# Substitutions in a minibinder modelled against a RidA family protein

## The starting design

The starting design is a helical minibinder of 93 residues that lies against a RidA family protein, gripping a surface helix and the loops around it. All structures and outcomes described here are computed, with binding predicted from a model's score for the interface and never measured.

Target sequence: MITRYGSGARMSLAVSYRGLFETAGIVAEDLQQDVQGQLRQALSVIDGLMVQANVGKAQLTRVQMWLADYRHFDLVNEVYDAWLQGCAKPVRACVGADLGAGYLVEVQVFAVCTGCPDSL

Starting binder sequence: NKNGKGKLTKEEKQLLIAIIGGIALEIMKEIIRENPDDPEKRKEFRDRLREVIIKLMEKDPDDKEYLEQLLDVVDKAADMAQKEVEEEVKAAQ

Computed backbone of the complex, before any changes:
Amino acid sequence: MITRYGSGARMSLAVSYRGLFETAGIVAEDLQQDVQGQLRQALSVIDGLMVQANVGKAQLTRVQMWLADYRHFDLVNEVYDAWLQGCAKPVRACVGADLGAGYLVEVQVFAVCTGCPDSL
Amino acid sequence: NKNGKGKLTKEEKQLLIAIIGGIALEIMKEIIRENPDDPEKRKEFRDRLREVIIKLMEKDPDDKEYLEQLLDVVDKAADMAQKEVEEEVKAAQ
Repeated sequence: MITRYGSGARMSLAVSYRGLFETAGIVAEDLQQDVQGQLRQALSVIDGLMVQANVGKAQLTRVQMWLADYRHFDLVNEVYDAWLQGCAKPVRACVGADLGAGYLVEVQVFAVCTGCPDSL
Repeated sequence: NKNGKGKLTKEEKQLLIAIIGGIALEIMKEIIRENPDDPEKRKEFRDRLREVIIKLMEKDPDDKEYLEQLLDVVDKAADMAQKEVEEEVKAAQ
């Protein structure tokens, strides 16, 4: 059984299945923000998806990040480190990529979810 | 856009649930951190947020499922905020 969160016409924002949770690549809504503002907004959406699935940050296994400009790496780490303050850390990959017009950062997360529907 | 009748699309509703859940989580965590000996402060915030959501949705009763999802994410955020702050305290010891 697959539980879907934020299902739209083309994709879901997150899914859980067999005790696993994962999000789509999440970007900010307000693209006039700098990279740190865009990241904070993307992480806030991710937080809400995790709340809906009953997944805490200690359950994160992997974070994937894409940057439109890799020179922003230290600025991104400042926000990322604060977001995970006091938590066990997941594995992470952070790479440069062409994200399209206005998008500075994109984030995808993965977790185990023992309390989500259809966990084994 | 052409849906200017004030109705939210299904996709917009789902995004708002996530946004409200994430914001509620962080606000409730901060309330708990600033008021460690006063559990009524976070309950008061949760209850007031629920009241605002109910009032806003009474204008459009055909969205009962959306209202239920919003209330559910607020309740889940409250439970998770308590657990996450407790974990932060233990990790600092």

From the binder's first helix, Glu11 and Gln14 hydrogen-bond to the backbone of target Ala9 and Gly6, respectively. Leu15, Ala18, Ile19 and Leu25 follow the target helix across its Val45, Gly48, Leu49 and Val51. Binder Glu26 and Lys29 lie near like charges, target Asp47 and Lys57. From the binder's third helix, Val73, Lys76 and Met80 cover the target between Val51 and Val55.

Each step modifies the parent, meaning the best design so far, and is compared with it.

## Gln14 to Glu

Changing Gln14 to Glu in the first helix is predicted to be advantageous, and the variant becomes the parent. The residue still rests on target Gly6 but loses its hydrogen bond there. Binder Leu25 gains contact with target Asp47, while binder Met80 leaves target Val51. These shifts do not readily explain the gain.

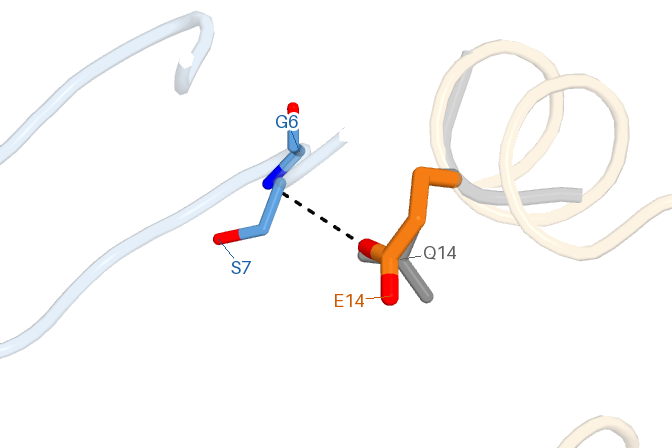
Gln14 to Glu beside target Gly6 and Ser7, with the old side chain gray, the new one orange and target residues blue. The close-ups each come from a single predicted structure, whose polar contacts are dashed; the text follows the consensus of the predictions, so the two can differ.

## Glu26 to Gln and Glu84 to Arg

Substituting Gln for Glu26 and Arg for Glu84 gives a design inferior by the score. In the parent, both glutamates engage target Lys57, Glu26 through a salt bridge and Glu84, on the third helix, through a backbone hydrogen bond. Gln26 makes no lasting contact, and Arg84 only grazes target Cys87. Losing both links may outweigh any relief of repulsion from target Asp47.

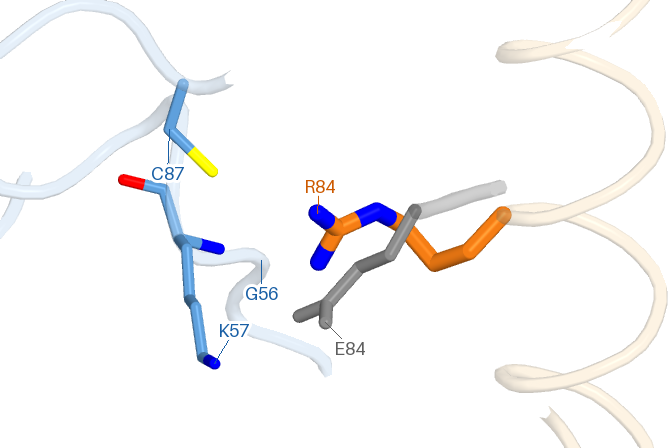
Glu84 to Arg, with target Gly56, Lys57 and Cys87.

## Leu25 to Val and Ala91 to Ile

Leu25 to Val, combined with Ala91 to Ile, is predicted to be damaging. The shorter Val25 keeps target Val51 but no longer reaches target Asp47. Near the end of the third helix, Ile91 packs against target Cys87, where alanine only brushed target Gly86. Added contact at the edge may not compensate for thinner central packing, although the two effects cannot be separated.

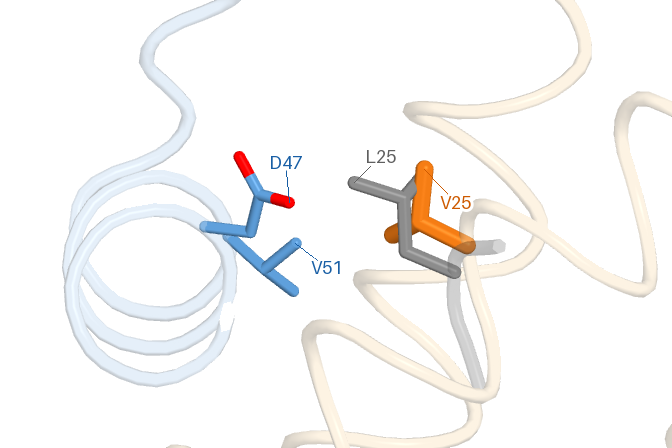
Leu25 to Val, with target Asp47 and Val51.

## Met80 to Leu

Replacing Met80 with Leu is predicted to be tolerated, and the parent stands. Methionine covers target Asn54, Val55 and Gly56, whereas leucine covers target Val51 and Val55. One hydrophobic footprint appears to serve about as well as the other.

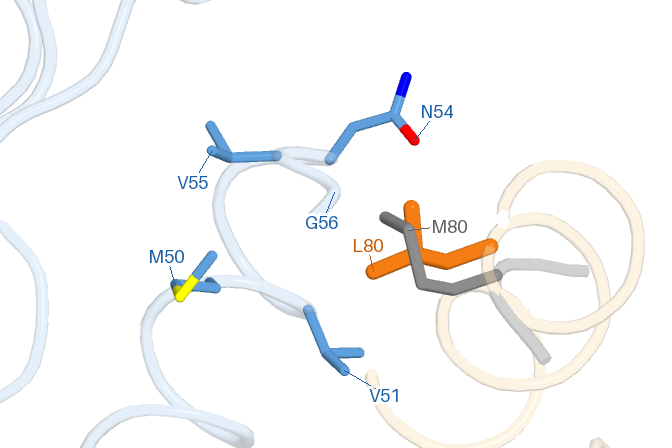
Met80 to Leu, with target Met50, Val51, Asn54, Val55 and Gly56.

## Ala18 to Ser and Glu88 to Gln

Together, Ala18 to Ser and Glu88 to Gln are predicted to be severely damaging. The model can no longer place the binder reliably. In the parent, Ala18 fits against target Gly48 and Leu49, while Glu88 only skims target Gln85. Burying a hydroxyl in that close, nonpolar fit is the likelier cause, but neither substitution is tested alone.

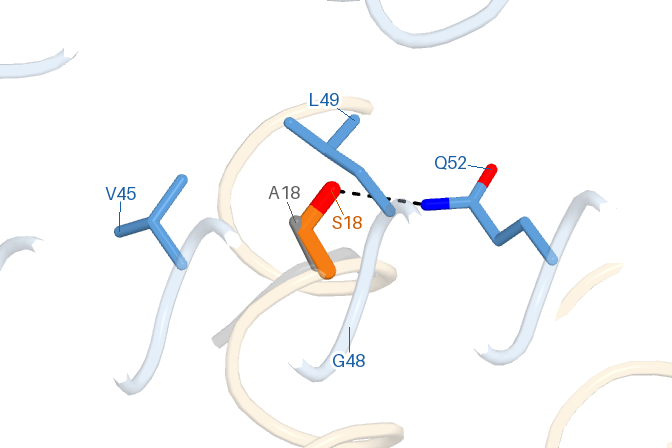
Ala18 to Ser, with target Val45, Gly48, Leu49 and Gln52.

## Leu15 to Ile and Gly22 to Lys

The variant carrying Leu15 to Ile and Gly22 to Lys is far inferior by the score. Its position on the target is also uncertain. Leu15 had packed against target Glu29 and Val45, and Gly22 had lightly touched target Ser44, Asp47 and Gly48. Glycine lets helices approach closely, so lysine may simply not fit, though the altered branching at position 15 could contribute.

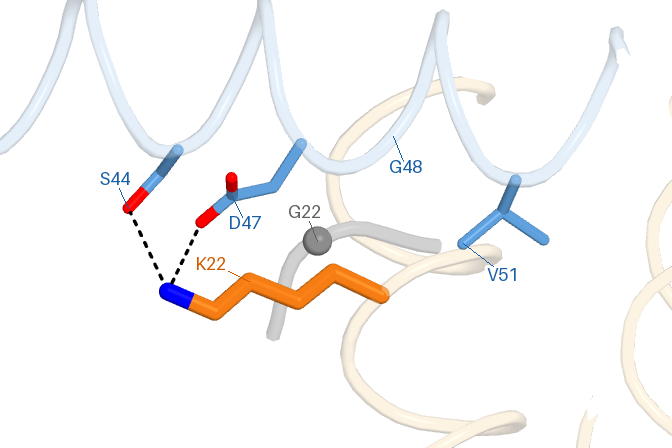
Gly22 to Lys, with target Ser44, Asp47, Gly48 and Val51.

## Glu14 to Gln and Glu87 to Ala

Returning Glu14 to Gln while changing Glu87 to Ala is predicted to be damaging. Gln14 still lies on target Gly6, and Ala87, in the third helix, loses a faint contact with target Ala58. Binder Leu25 withdraws from target Asp47 as binder Met80 regains target Val51. This reverses the shifts of the first step without revealing which substitution is costly.

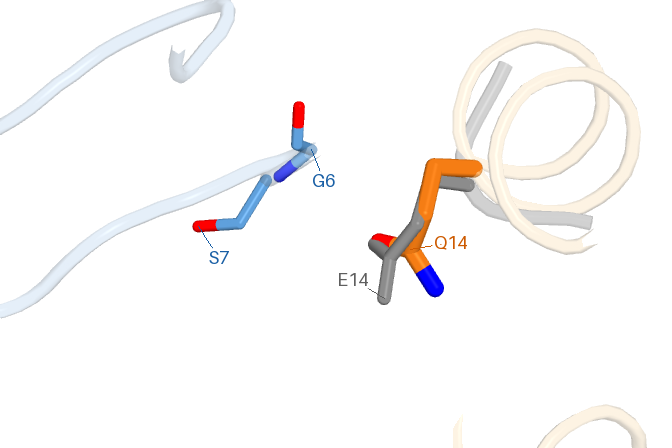
Glu14 to Gln, with target Gly6 and Ser7.

## Glu26 to Asn and Ile27 to Thr

With Glu26 changed to Asn and Ile27 to Thr, the design is superior by the score and becomes the parent. Asn26 gives up the salt bridge to target Lys57 but hydrogen-bonds to target Asp47, replacing a repulsion with a polar match. The longer glutamine tried earlier made no such bond. Position 27 has no steady target contact before or after, so Asn26 is the more plausible source of the gain, though it is not isolated.

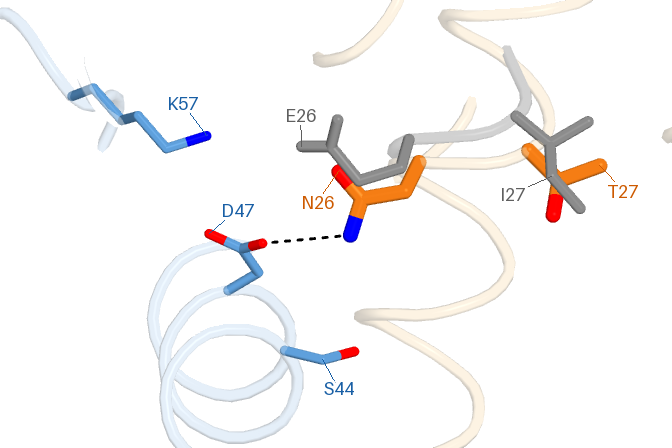
Glu26 to Asn and Ile27 to Thr, with target Ser44, Asp47 and Lys57.

## Glu11 to Tyr

On its own, Glu11 to Tyr is predicted to be damaging. Glutamate packs against target Gly8, whereas tyrosine lies on target Leu13, in a strand. The new hydrophobic contact apparently does not make up for leaving the loop.

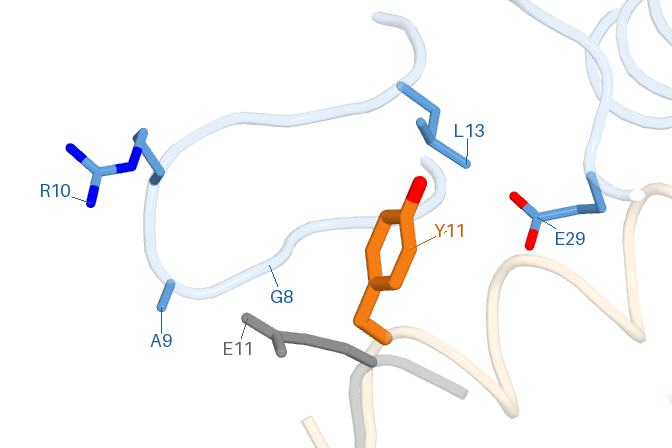
Glu11 to Tyr, with target Gly8, Ala9, Arg10, Leu13 and Glu29.

## Met80 to Tyr

Exchanging Met80 for Tyr leaves the score essentially level, so methionine stays. Tyrosine keeps target Asn54, Val55 and Gly56 and adds a hydrogen bond to the Asn54 backbone. However, binder positions 25, 77 and 80 all lose their packing on target Val51, which may cancel the benefit.

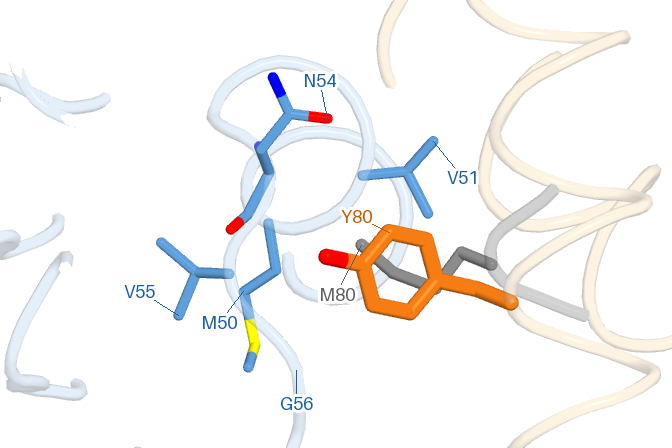
Met80 to Tyr, with target Met50, Val51, Asn54, Val55 and Gly56.

## Glu14 to Gln

Made alone in the present parent, Glu14 to Gln is predicted to be tolerated, though it is not adopted. Both residues pack against target Gly6. The earlier advantage of glutamate therefore seems to depend on the surrounding sequence.

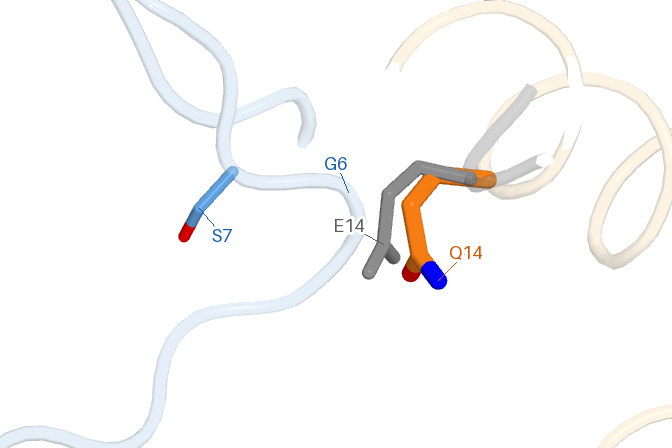
Glu14 to Gln, with target Gly6 and Ser7.

## Glu84 to Phe and Ala91 to Ser

Glu84 to Phe with Ala91 to Ser proves inferior by the score. In this parent, Glu84 forms a salt bridge with target Lys57, which phenylalanine trades for packing on target Cys87. Ser91 holds target Gly86 more loosely than alanine does. Either loss could account for the decline.

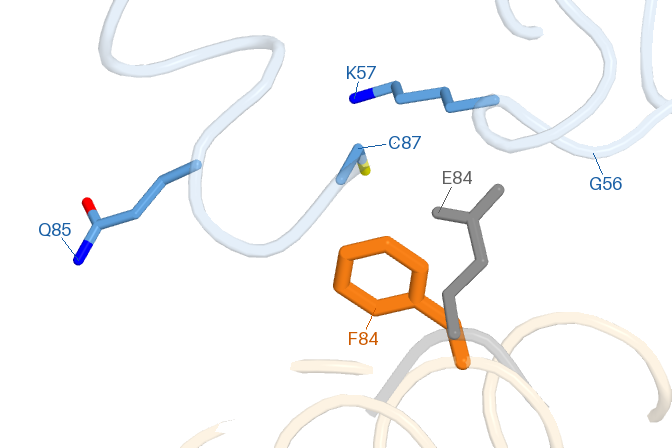
Glu84 to Phe, with target Gly56, Lys57, Gln85 and Cys87.

## Glu14 to Arg and Glu84 to Arg

Placing Arg at both Glu14 and Glu84 is predicted to be strongly damaging. Arg14 hydrogen-bonds to the backbone of target Gly6 and spreads onto target Ser7 and Leu13, but binder Glu11 loses target Gly8. Arg84 merely brushes target Val55 and Gly56. Replacing the acidic partner of target Lys57 with a positive charge is a plausible penalty, although Arg14 may share the responsibility.

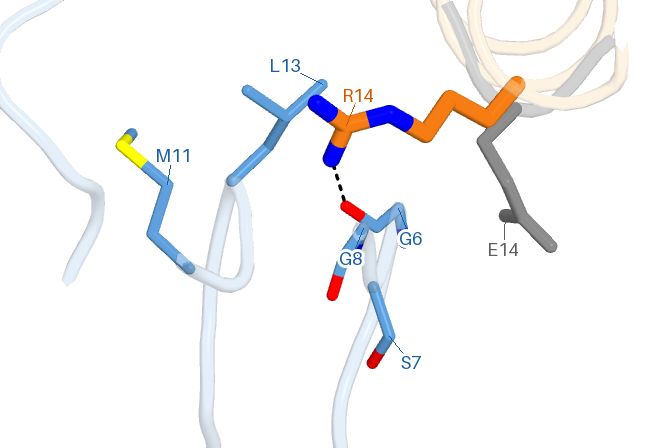
Glu14 to Arg, with target Gly6, Ser7, Gly8, Met11 and Leu13.

## Lys76 to Ala

Shortening Lys76 to Ala is predicted to be neutral, and the parent is kept. The hydrogen bond to the backbone of target Gln52 disappears, leaving only slight contact with target Val51. That bond seems to contribute little, perhaps because water competes for it.

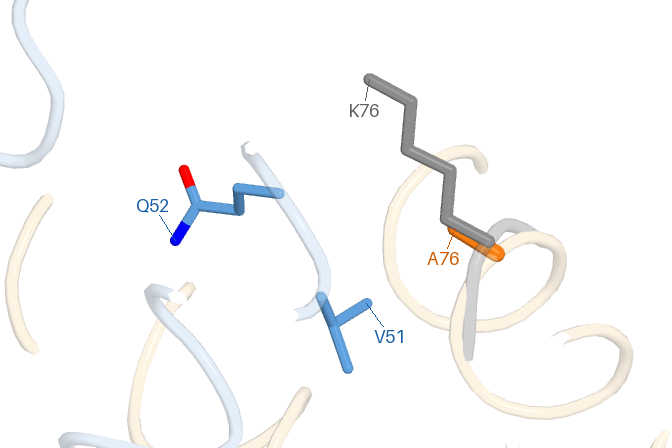
Lys76 to Ala, with target Val51 and Gln52.

## Glu14 to Asp

Glu14 to Asp is predicted to be tolerated and does not displace the parent. The shorter acid still packs against target Gly6, and binder Lys10 gains a hydrogen bond to the backbone of target Ser7. The loop appears to accept either length.

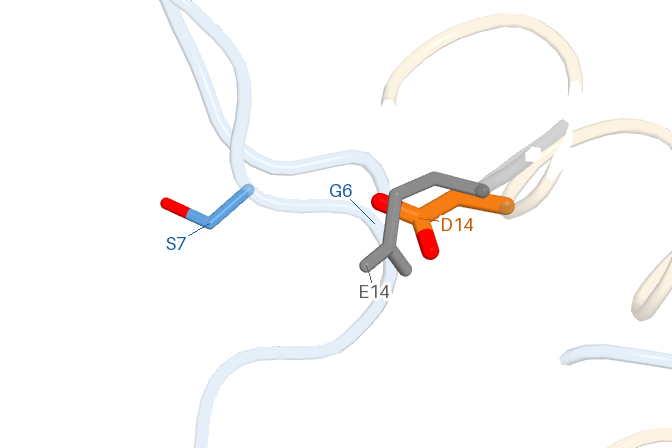
Glu14 to Asp, with target Gly6 and Ser7.

## Glu11 to Arg and Gly21 to Ser

Combining Glu11 to Arg with Gly21 to Ser yields a design greatly inferior by the score. Arg11 keeps only a weak touch on target Gly8. Ser21 presses against target Gly48 and Val51, which glycine only grazed, and binder Val73 loses target Val51. Serine may wedge the helices apart, but the loosened loop contact could matter too.

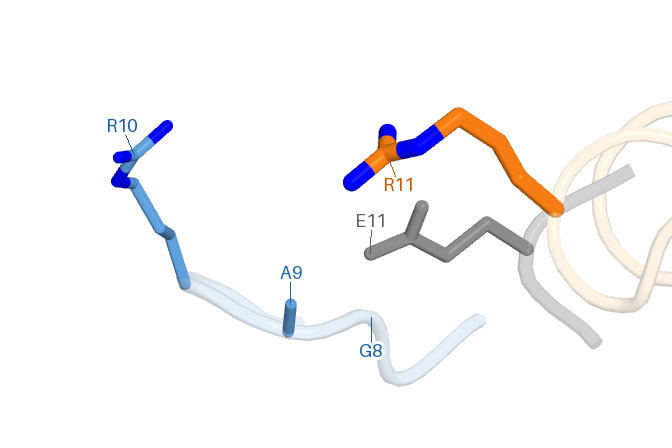
Glu11 to Arg, with target Gly8, Ala9 and Arg10.

## Glu87 to Ile

Glu87 to Ile is predicted to be advantageous and is carried forward. Glutamate has no steady target contact in this parent, while isoleucine lightly touches target Gly86 and Cys87. A nonpolar side chain may suit this loop, but such faint contacts explain the gain only in part.

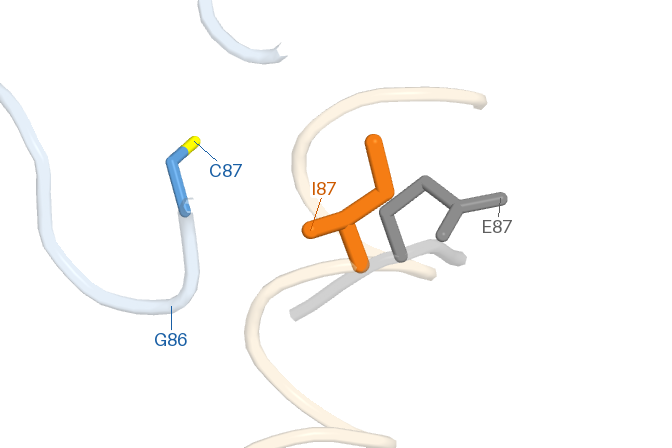
Glu87 to Ile, with target Gly86 and Cys87.

## The final design

The best design carries Gln14 to Glu, Glu26 to Asn, Ile27 to Thr and Glu87 to Ile. It is far superior to the start by the score, and its interface is predicted with confidence.

Final binder sequence: NKNGKGKLTKEEKELLIAIIGGIALNTMKEIIRENPDDPEKRKEFRDRLREVIIKLMEKDPDDKEYLEQLLDVVDKAADMAQKEVEIEVKAAQ

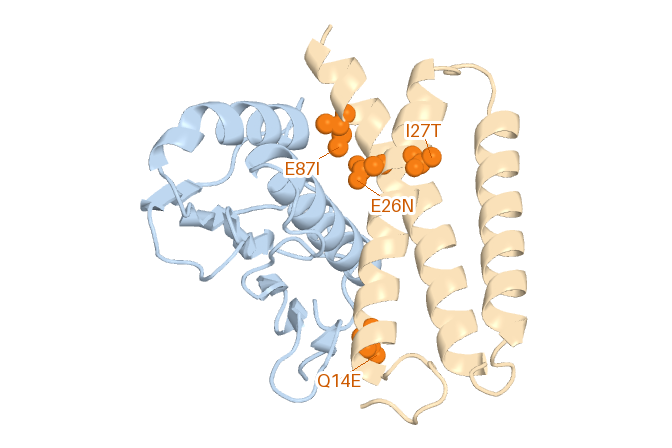
The final complex, with the target pale blue, the binder pale orange and the side chains that differ from the start as orange spheres.

## What the target wants from a binder

The predictions favor a close fit along the target helix, with small residues at binder positions 18, 21 and 22. Every variant enlarging one of these is far inferior by the score, although each also carries a second substitution. Around them, binder Leu15, Leu25, Val73, Ala77 and Met80 supply hydrophobic packing, much of it on target Val51. Position 80 also accepts leucine or tyrosine, and Lys76 appears dispensable.

Among the polar positions, the predictions favor a short amide at binder position 26 for target Asp47 and an acid at 84 for target Lys57, both inferred from paired substitutions. Against the target loop from Gly6 to Gly8, glutamate is preferred at binder position 11, while position 14 accepts glutamate, aspartate or glutamine in the later parent. Isoleucine is favored over glutamate at binder position 87.

The changes to avoid, on these predictions, are added bulk where the helices meet, loss of the acidic partner for target Lys57, and tyrosine or possibly arginine at binder position 11.